Substitutions in a minibinder against a protein-disulfide reductase

The target was a protein-disulfide reductase from Planoprotostelium fungivorum.

Target sequence: MSETIKVPTLIEISTDDLQGKIIAVYFSAHWCGPCRQFTPLLIATYQKLKEEGKPFEVVFISNDKDQAGFKSYFSKMPWKAVDFADEERRDAIGDKLHLKGLPTLIVLNSEGKVLSKNGQPDVTKLKEKAFDVWSTTEPKEKGDCIVS

Starting binder: NLIRAVLRDPRRLRRIYRRARRFLRRQKGEKSAAEIRAILKEFADIENIDDLTDEQLVVRYFEWNYGEDGFEYYDNNPGIDDDEFFDFIFRRR

Every structure, gain, loss and neutral effect described here was computed, not measured.

1. Relative to the starting binder, the first reference, D69Y with R91Y was predicted to strongly disfavor complex formation. Binder D69 had only grazed target K65, and binder R91 target D91. The variant could not be placed reliably on the target. Each tyrosine removed a charge lying near an opposite one, which may have mattered, though such faint contacts hardly explain so large a loss.

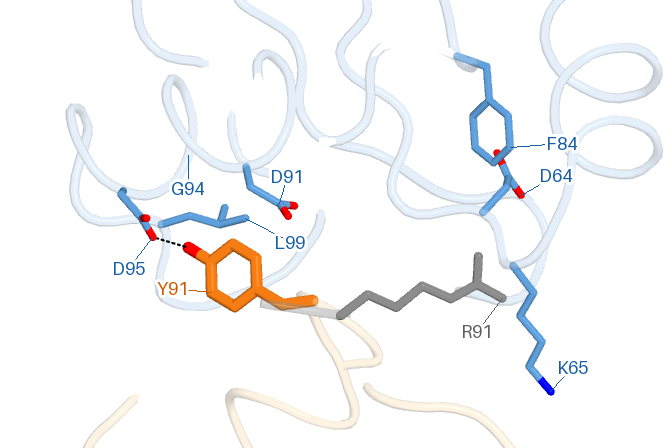
R91Y near target D91, G94, D95 and L99, with the old side chain in gray, the new one in orange and target residues in blue. Throughout, dashed lines are the polar contacts of just the one model drawn; the description keeps to bonds found in a majority of the models.

2. The W64D, F90H variant was predicted to bind far worse, with no dependable binding mode. Binder W64, in helix 4, had covered target G33 and P34 and made a backbone hydrogen bond with G33. Binder F90, in helix 6, had lain against target L99 through L102, its backbone bonded to N63. Polar replacements probably suited these largely nonpolar patches poorly, although their effects could not be separated.

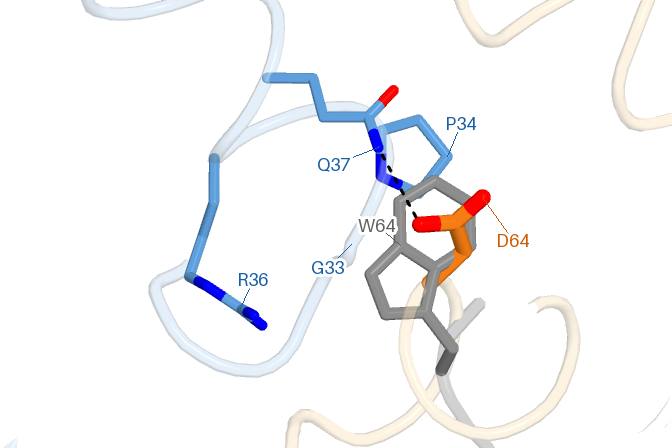
W64D beside target G33, P34, R36 and Q37.

3. Carrying W64L and F90V, the binder was expected to be much weaker than the reference. Again no convincing complex emerged. Both side chains remained hydrophobic but shrank, so greasiness alone was evidently insufficient: leucine may have covered too little of target G33 and P34, or valine may have fallen short of the L99–L102 loop.

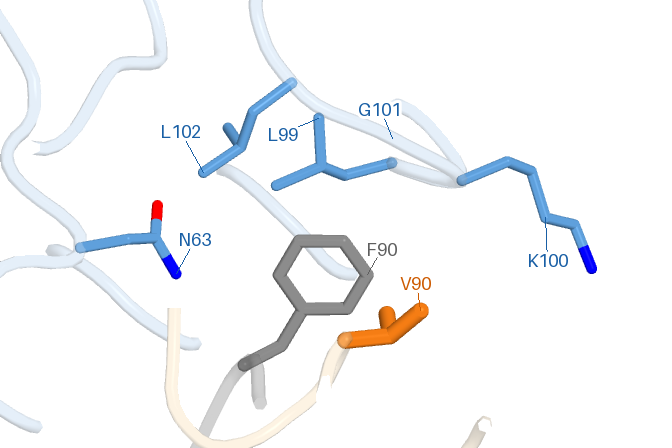
F90V laid onto the reference pose, near target N63 and L99 through L102.

4. Modeling suggested that, with Y66M and F88L, the binder roughly retained its affinity. Binder M66 brushed target W31 as lightly as the tyrosine had, and position 88 made no lasting contact either way. Binder R91 gained a hydrogen bond to the backbone of target L99, while binder F90 lost touch with L99 and K100, changes that may have offset each other. The reference stayed.

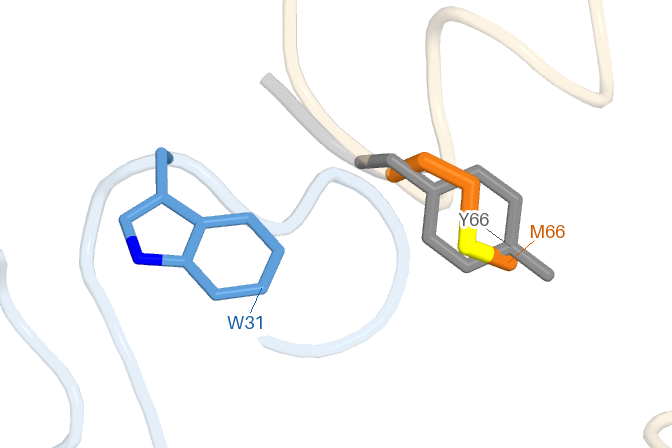
Y66M next to target W31.

5. Predicted binding after D69E and R92K remained comparable, and neither was adopted. The longer E69, in binder helix 5, rested against target K65, which the aspartate had scarcely reached. Binder K92, in the terminal loop, stayed as marginal to target D91 as the arginine had been. Both substitutions conserved charge, plausibly the reason so little changed.

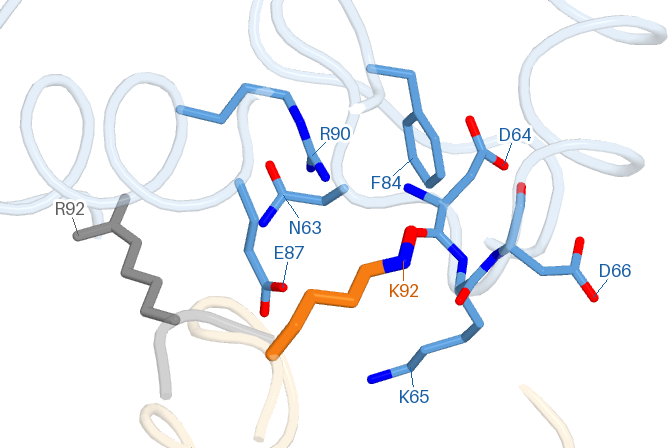
R92K near target K65, E87 and R90, with the old binder laid onto the new pose.

6. Relative to the reference, E68P with F90W appeared in the model to favor complex formation, and this variant became the reference. Binder W90 kept target L99 and L102, gave up K100, G101 and the backbone bond to N63, and now leaned on F27, N63 and G94. The larger ring may have reached more nonpolar surface. Binder position 68 had no persistent target contact before or after, but proline could have steadied the start of helix 5, so the credit remained shared.

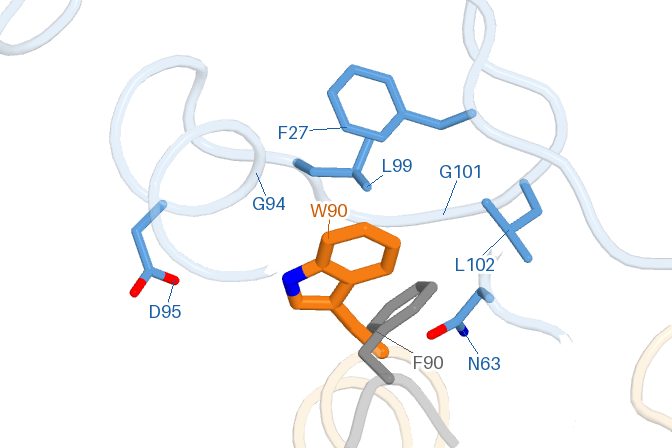
F90W among target F27, N63, G94, L99 and L102.

7. The D69E, R91Q variant was predicted to bind worse and was dropped. In the new reference, binder D69 formed a salt bridge with target K65, and binder R91 another with target D95. E69 preserved its bridge and added close contact, and binder F86 met target G101, but Q91 disengaged. Since D69E had been tolerated in step 5, the missing positive charge was the likelier cause.

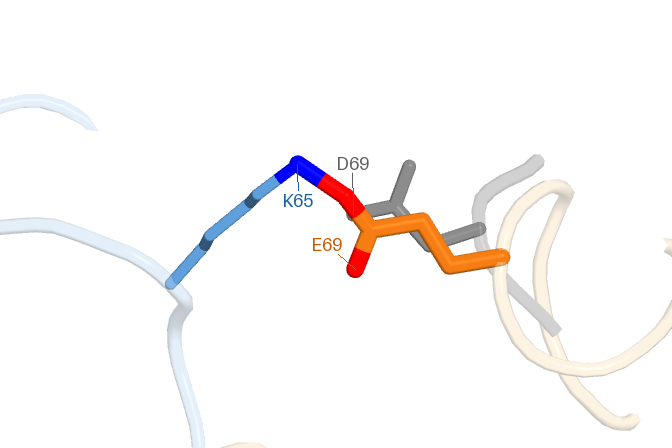
D69E beside target K65.

8. Carrying N65F and Y66S, the binder was predicted to be far weaker, and its placement became uncertain. Binder N65 had sat against target P34, while binder Y66 had skimmed target W31. Phenylalanine may have crowded P34, or serine may have removed bulk supporting helix 4, bulk that methionine had largely preserved in step 4.

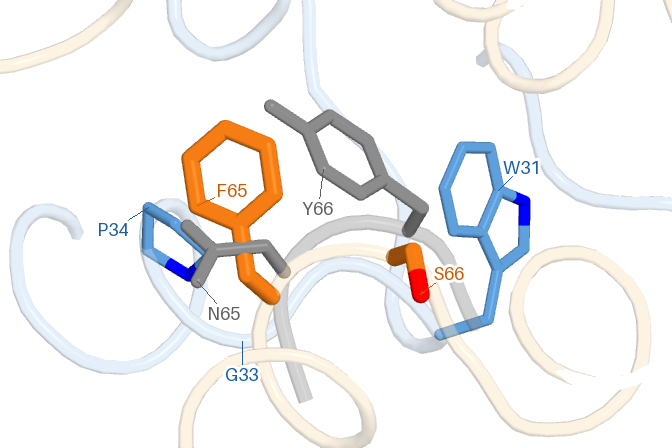
N65F and Y66S near target W31, G33 and P34.

9. Modeling suggested that, with R91Q and R92K, the binder lost affinity. Binder Q91 kept a hydrogen bond to target D95 in place of the salt bridge, and binder W90 slipped off target N63. Position 92 was disengaged with either side chain. R91Q was the substitution shared with step 7, strengthening the inference that a neutral amide could not replace arginine opposite this acidic residue.

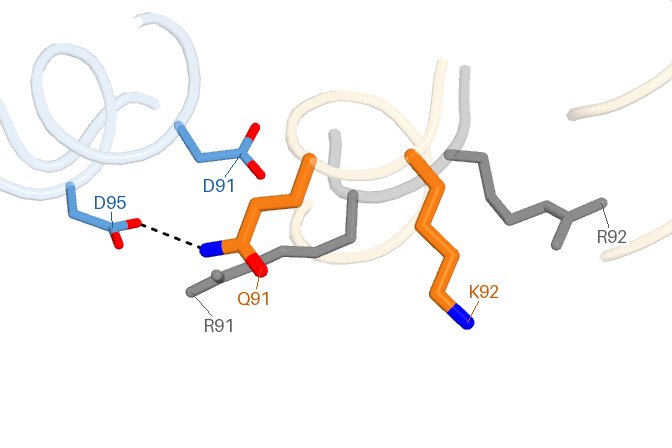
R91Q and R92K near target D91 and D95.

10. Computed binding after Y66D and R93E deteriorated sharply, leaving no trustworthy arrangement of the two proteins. Binder R93, the terminal residue, had lain along target K65. Reversing its charge may have brought repulsion from nearby target acids such as D91. Alternatively, aspartate at binder position 66, at the fringe of target W31, may have been too small and polar, as suspected for serine.

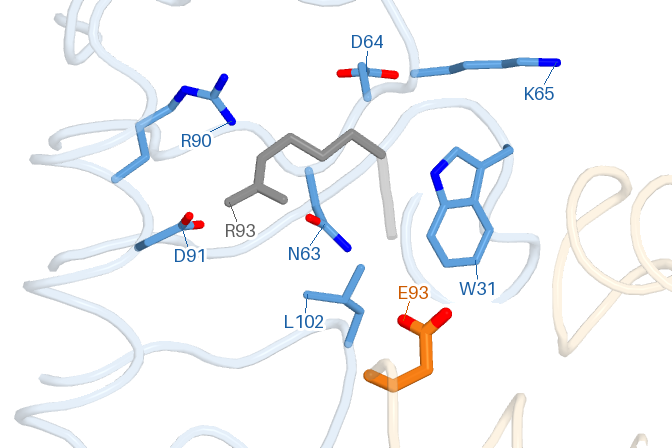
R93E laid onto the reference pose, near target D64, K65, R90 and D91.

11. Relative to the reference, D69F with R93H was predicted to disfavor complex formation. Binder F69 contacted target W31 and K65 but sacrificed the salt bridge, and binder H93 let go of K65. Binder W90 gained target G101 while losing F27, N63 and L99. The new aromatic contact apparently could not make up for the lost charges and the rearrangement around W90.

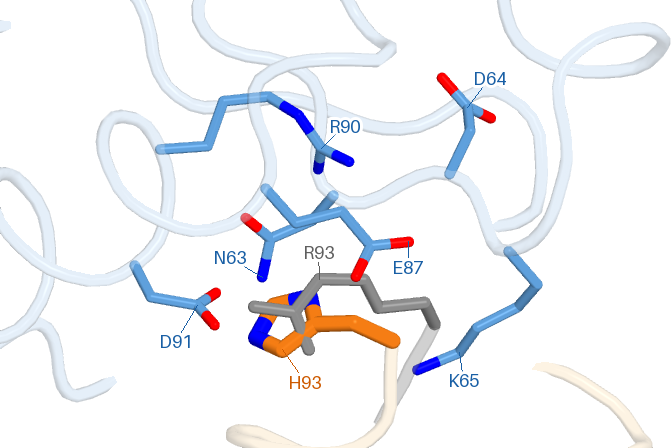
R93H near target K65, E87, R90 and D91.

12. The K28R, W90I variant was predicted to bind far better and became the reference, with P68 retained. In binder helix 2, K28 had hardly reached target P34, whereas R28 lay against it and hydrogen-bonded to the backbone of target L102. Binder I90 released target F27 and G94, kept L99 and L102, and restored the backbone bond to N63. Binder F86 met target G101, and binder R91 added packing and a salt bridge with target D91. The compact isoleucine may have let helix 6 seat better, but neither substitution was tested alone.

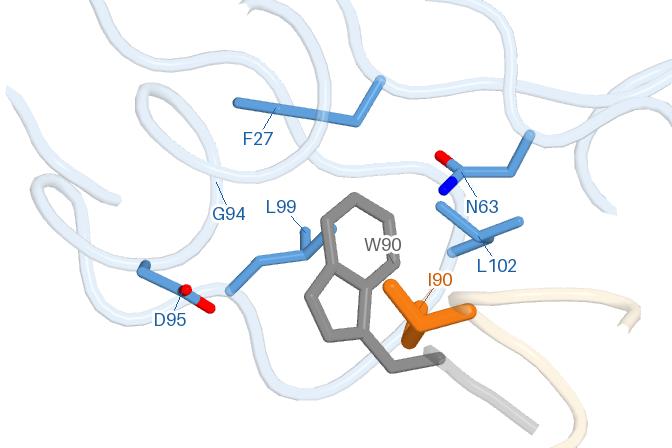
W90I among target F27, N63, G94, L99 and L102.

13. Carrying W64L and R91N, the binder was expected to be much weaker, and no well-defined complex was found. The pair removed the tryptophan ring from target G33 and P34 and the binder arginine that bridged target D91 and D95. Either loss might have sufficed, given the declines in steps 3, 7 and 9.

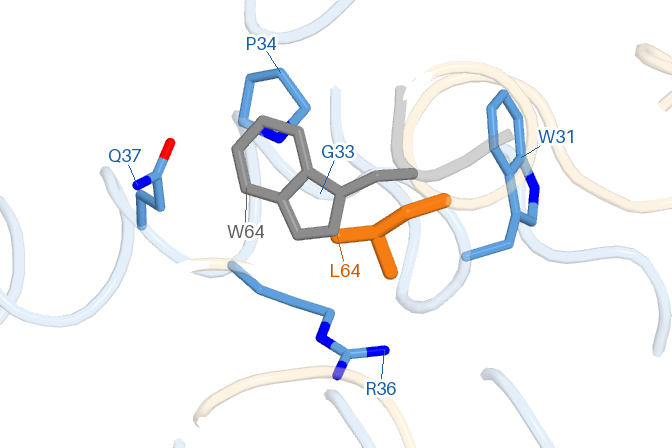
W64L beside target W31, G33, P34 and Q37.

14. Modeling suggested that, with W64V and G67L, the binder lost much of its affinity, along with any clear position on the target. Valine offered still less surface than leucine to target G33 and P34. Binder G67, in the loop after helix 4, had only brushed target W31; a side chain there may have clashed or hindered a turn that needed glycine's flexibility.

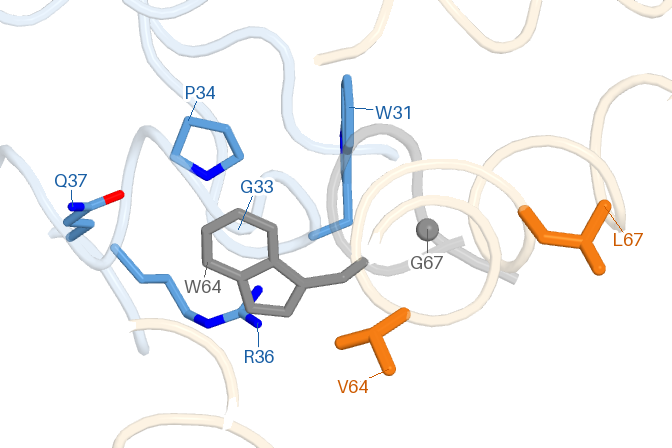
W64V and G67L laid onto the reference pose, near target W31, G33 and P34.

15. Predicted binding after I90M and R92T deteriorated greatly, although a complex still formed in the model. Binder M90 kept the isoleucine's contacts and added target G101. Binder R92 had rested on target W31 and K65; T92 instead contacted target R90 and D91, hydrogen-bonding to the latter, while binder R91 lost its hold on D91. The shifted tail may have traded a salt bridge for less useful bonds, though a cost from the flexible methionine could not be excluded.

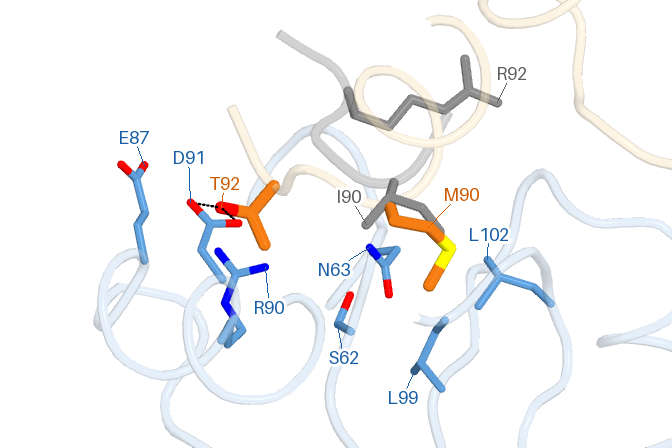
I90M and R92T near target N63, R90, D91, L99 and L102.

16. Relative to the reference, R28Q with F43D left predicted complex formation about the same and was not adopted. Binder Q28 lost the arginine's contacts with target P34 and L102. In helix 3, binder F43 had touched target Q37, whereas D43 formed a salt bridge with target R36, as did binder D45. Binder I39 gained a backbone hydrogen bond to Q37, and binder W64 also reached that residue. These gains may have balanced the loss, so R28 was not indispensable in this setting.

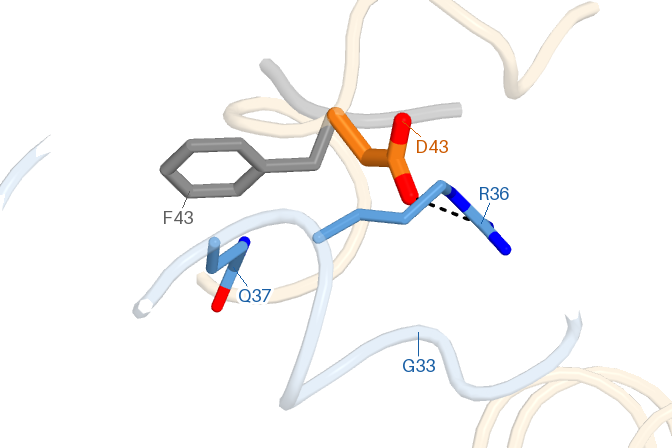
F43D beside target G33, R36 and Q37.

17. The G67L, R91K variant was predicted to bind far worse and could not be positioned with confidence. Lysine kept the positive charge but lacked the broad guanidinium group with which binder R91 had engaged target D91 and D95. Leucine near target W31 had also featured in the decline at step 14, however, so the lysine could not be blamed on its own.

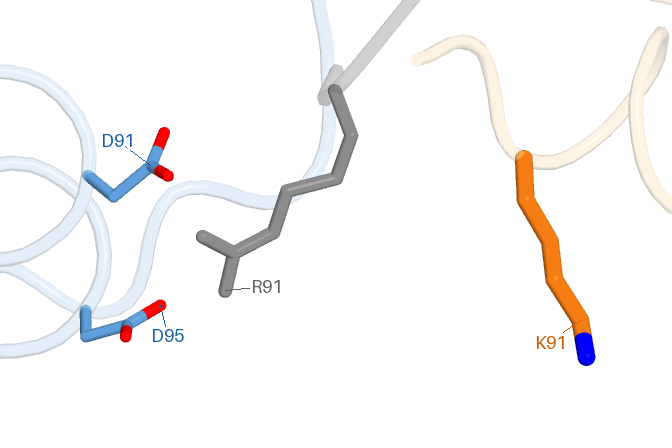
R91K laid onto the reference pose, near target D91 and D95.

The best design overall came from step 12. It differed from the start by K28R, E68P and F90I, and was predicted to bind far better through a confidently modeled interface.

Final binder: NLIRAVLRDPRRLRRIYRRARRFLRRQRGEKSAAEIRAILKEFADIENIDDLTDEQLVVRYFEWNYGPDGFEYYDNNPGIDDDEFFDFIIRRR

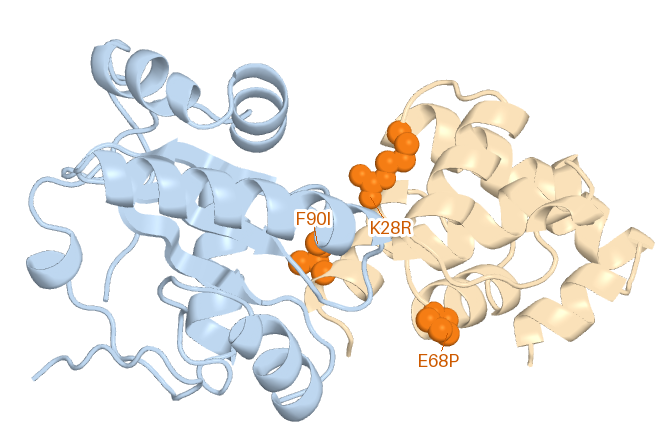
The final complex, with the target in pale blue, the binder in pale orange and side chains that differ from the start as orange spheres.

The predictions favored nonpolar cover for two parts of this target. Around target W31, G33 and P34, they favored the broad ring of binder W64, flanked by N65 and I89. At the target's L99–L102 loop, they favored a sizeable hydrophobic residue at binder position 90, with F86 alongside. Isoleucine, its backbone bonded to target N63, did best there in combination with binder R28, which reached target P34 and L102.

Around these patches, the predictions favored complementary charges: binder R91 against target D91 and D95, binder R93 against target E87 and D91, and an acid at binder position 69 against target K65. Binder R92 added contact with target W31 and K65. An acid at binder position 43, facing target R36, was a possible alternative to phenylalanine.

The predictions argued against replacing binder W64, G67 or R91, putting small polar residues at position 66, adding bulk at position 65, or removing the positive charge at position 92 or 93. Because substitutions always came in pairs, these cautions were firmest where a loss recurred with different partners, above all at binder positions 64 and 91.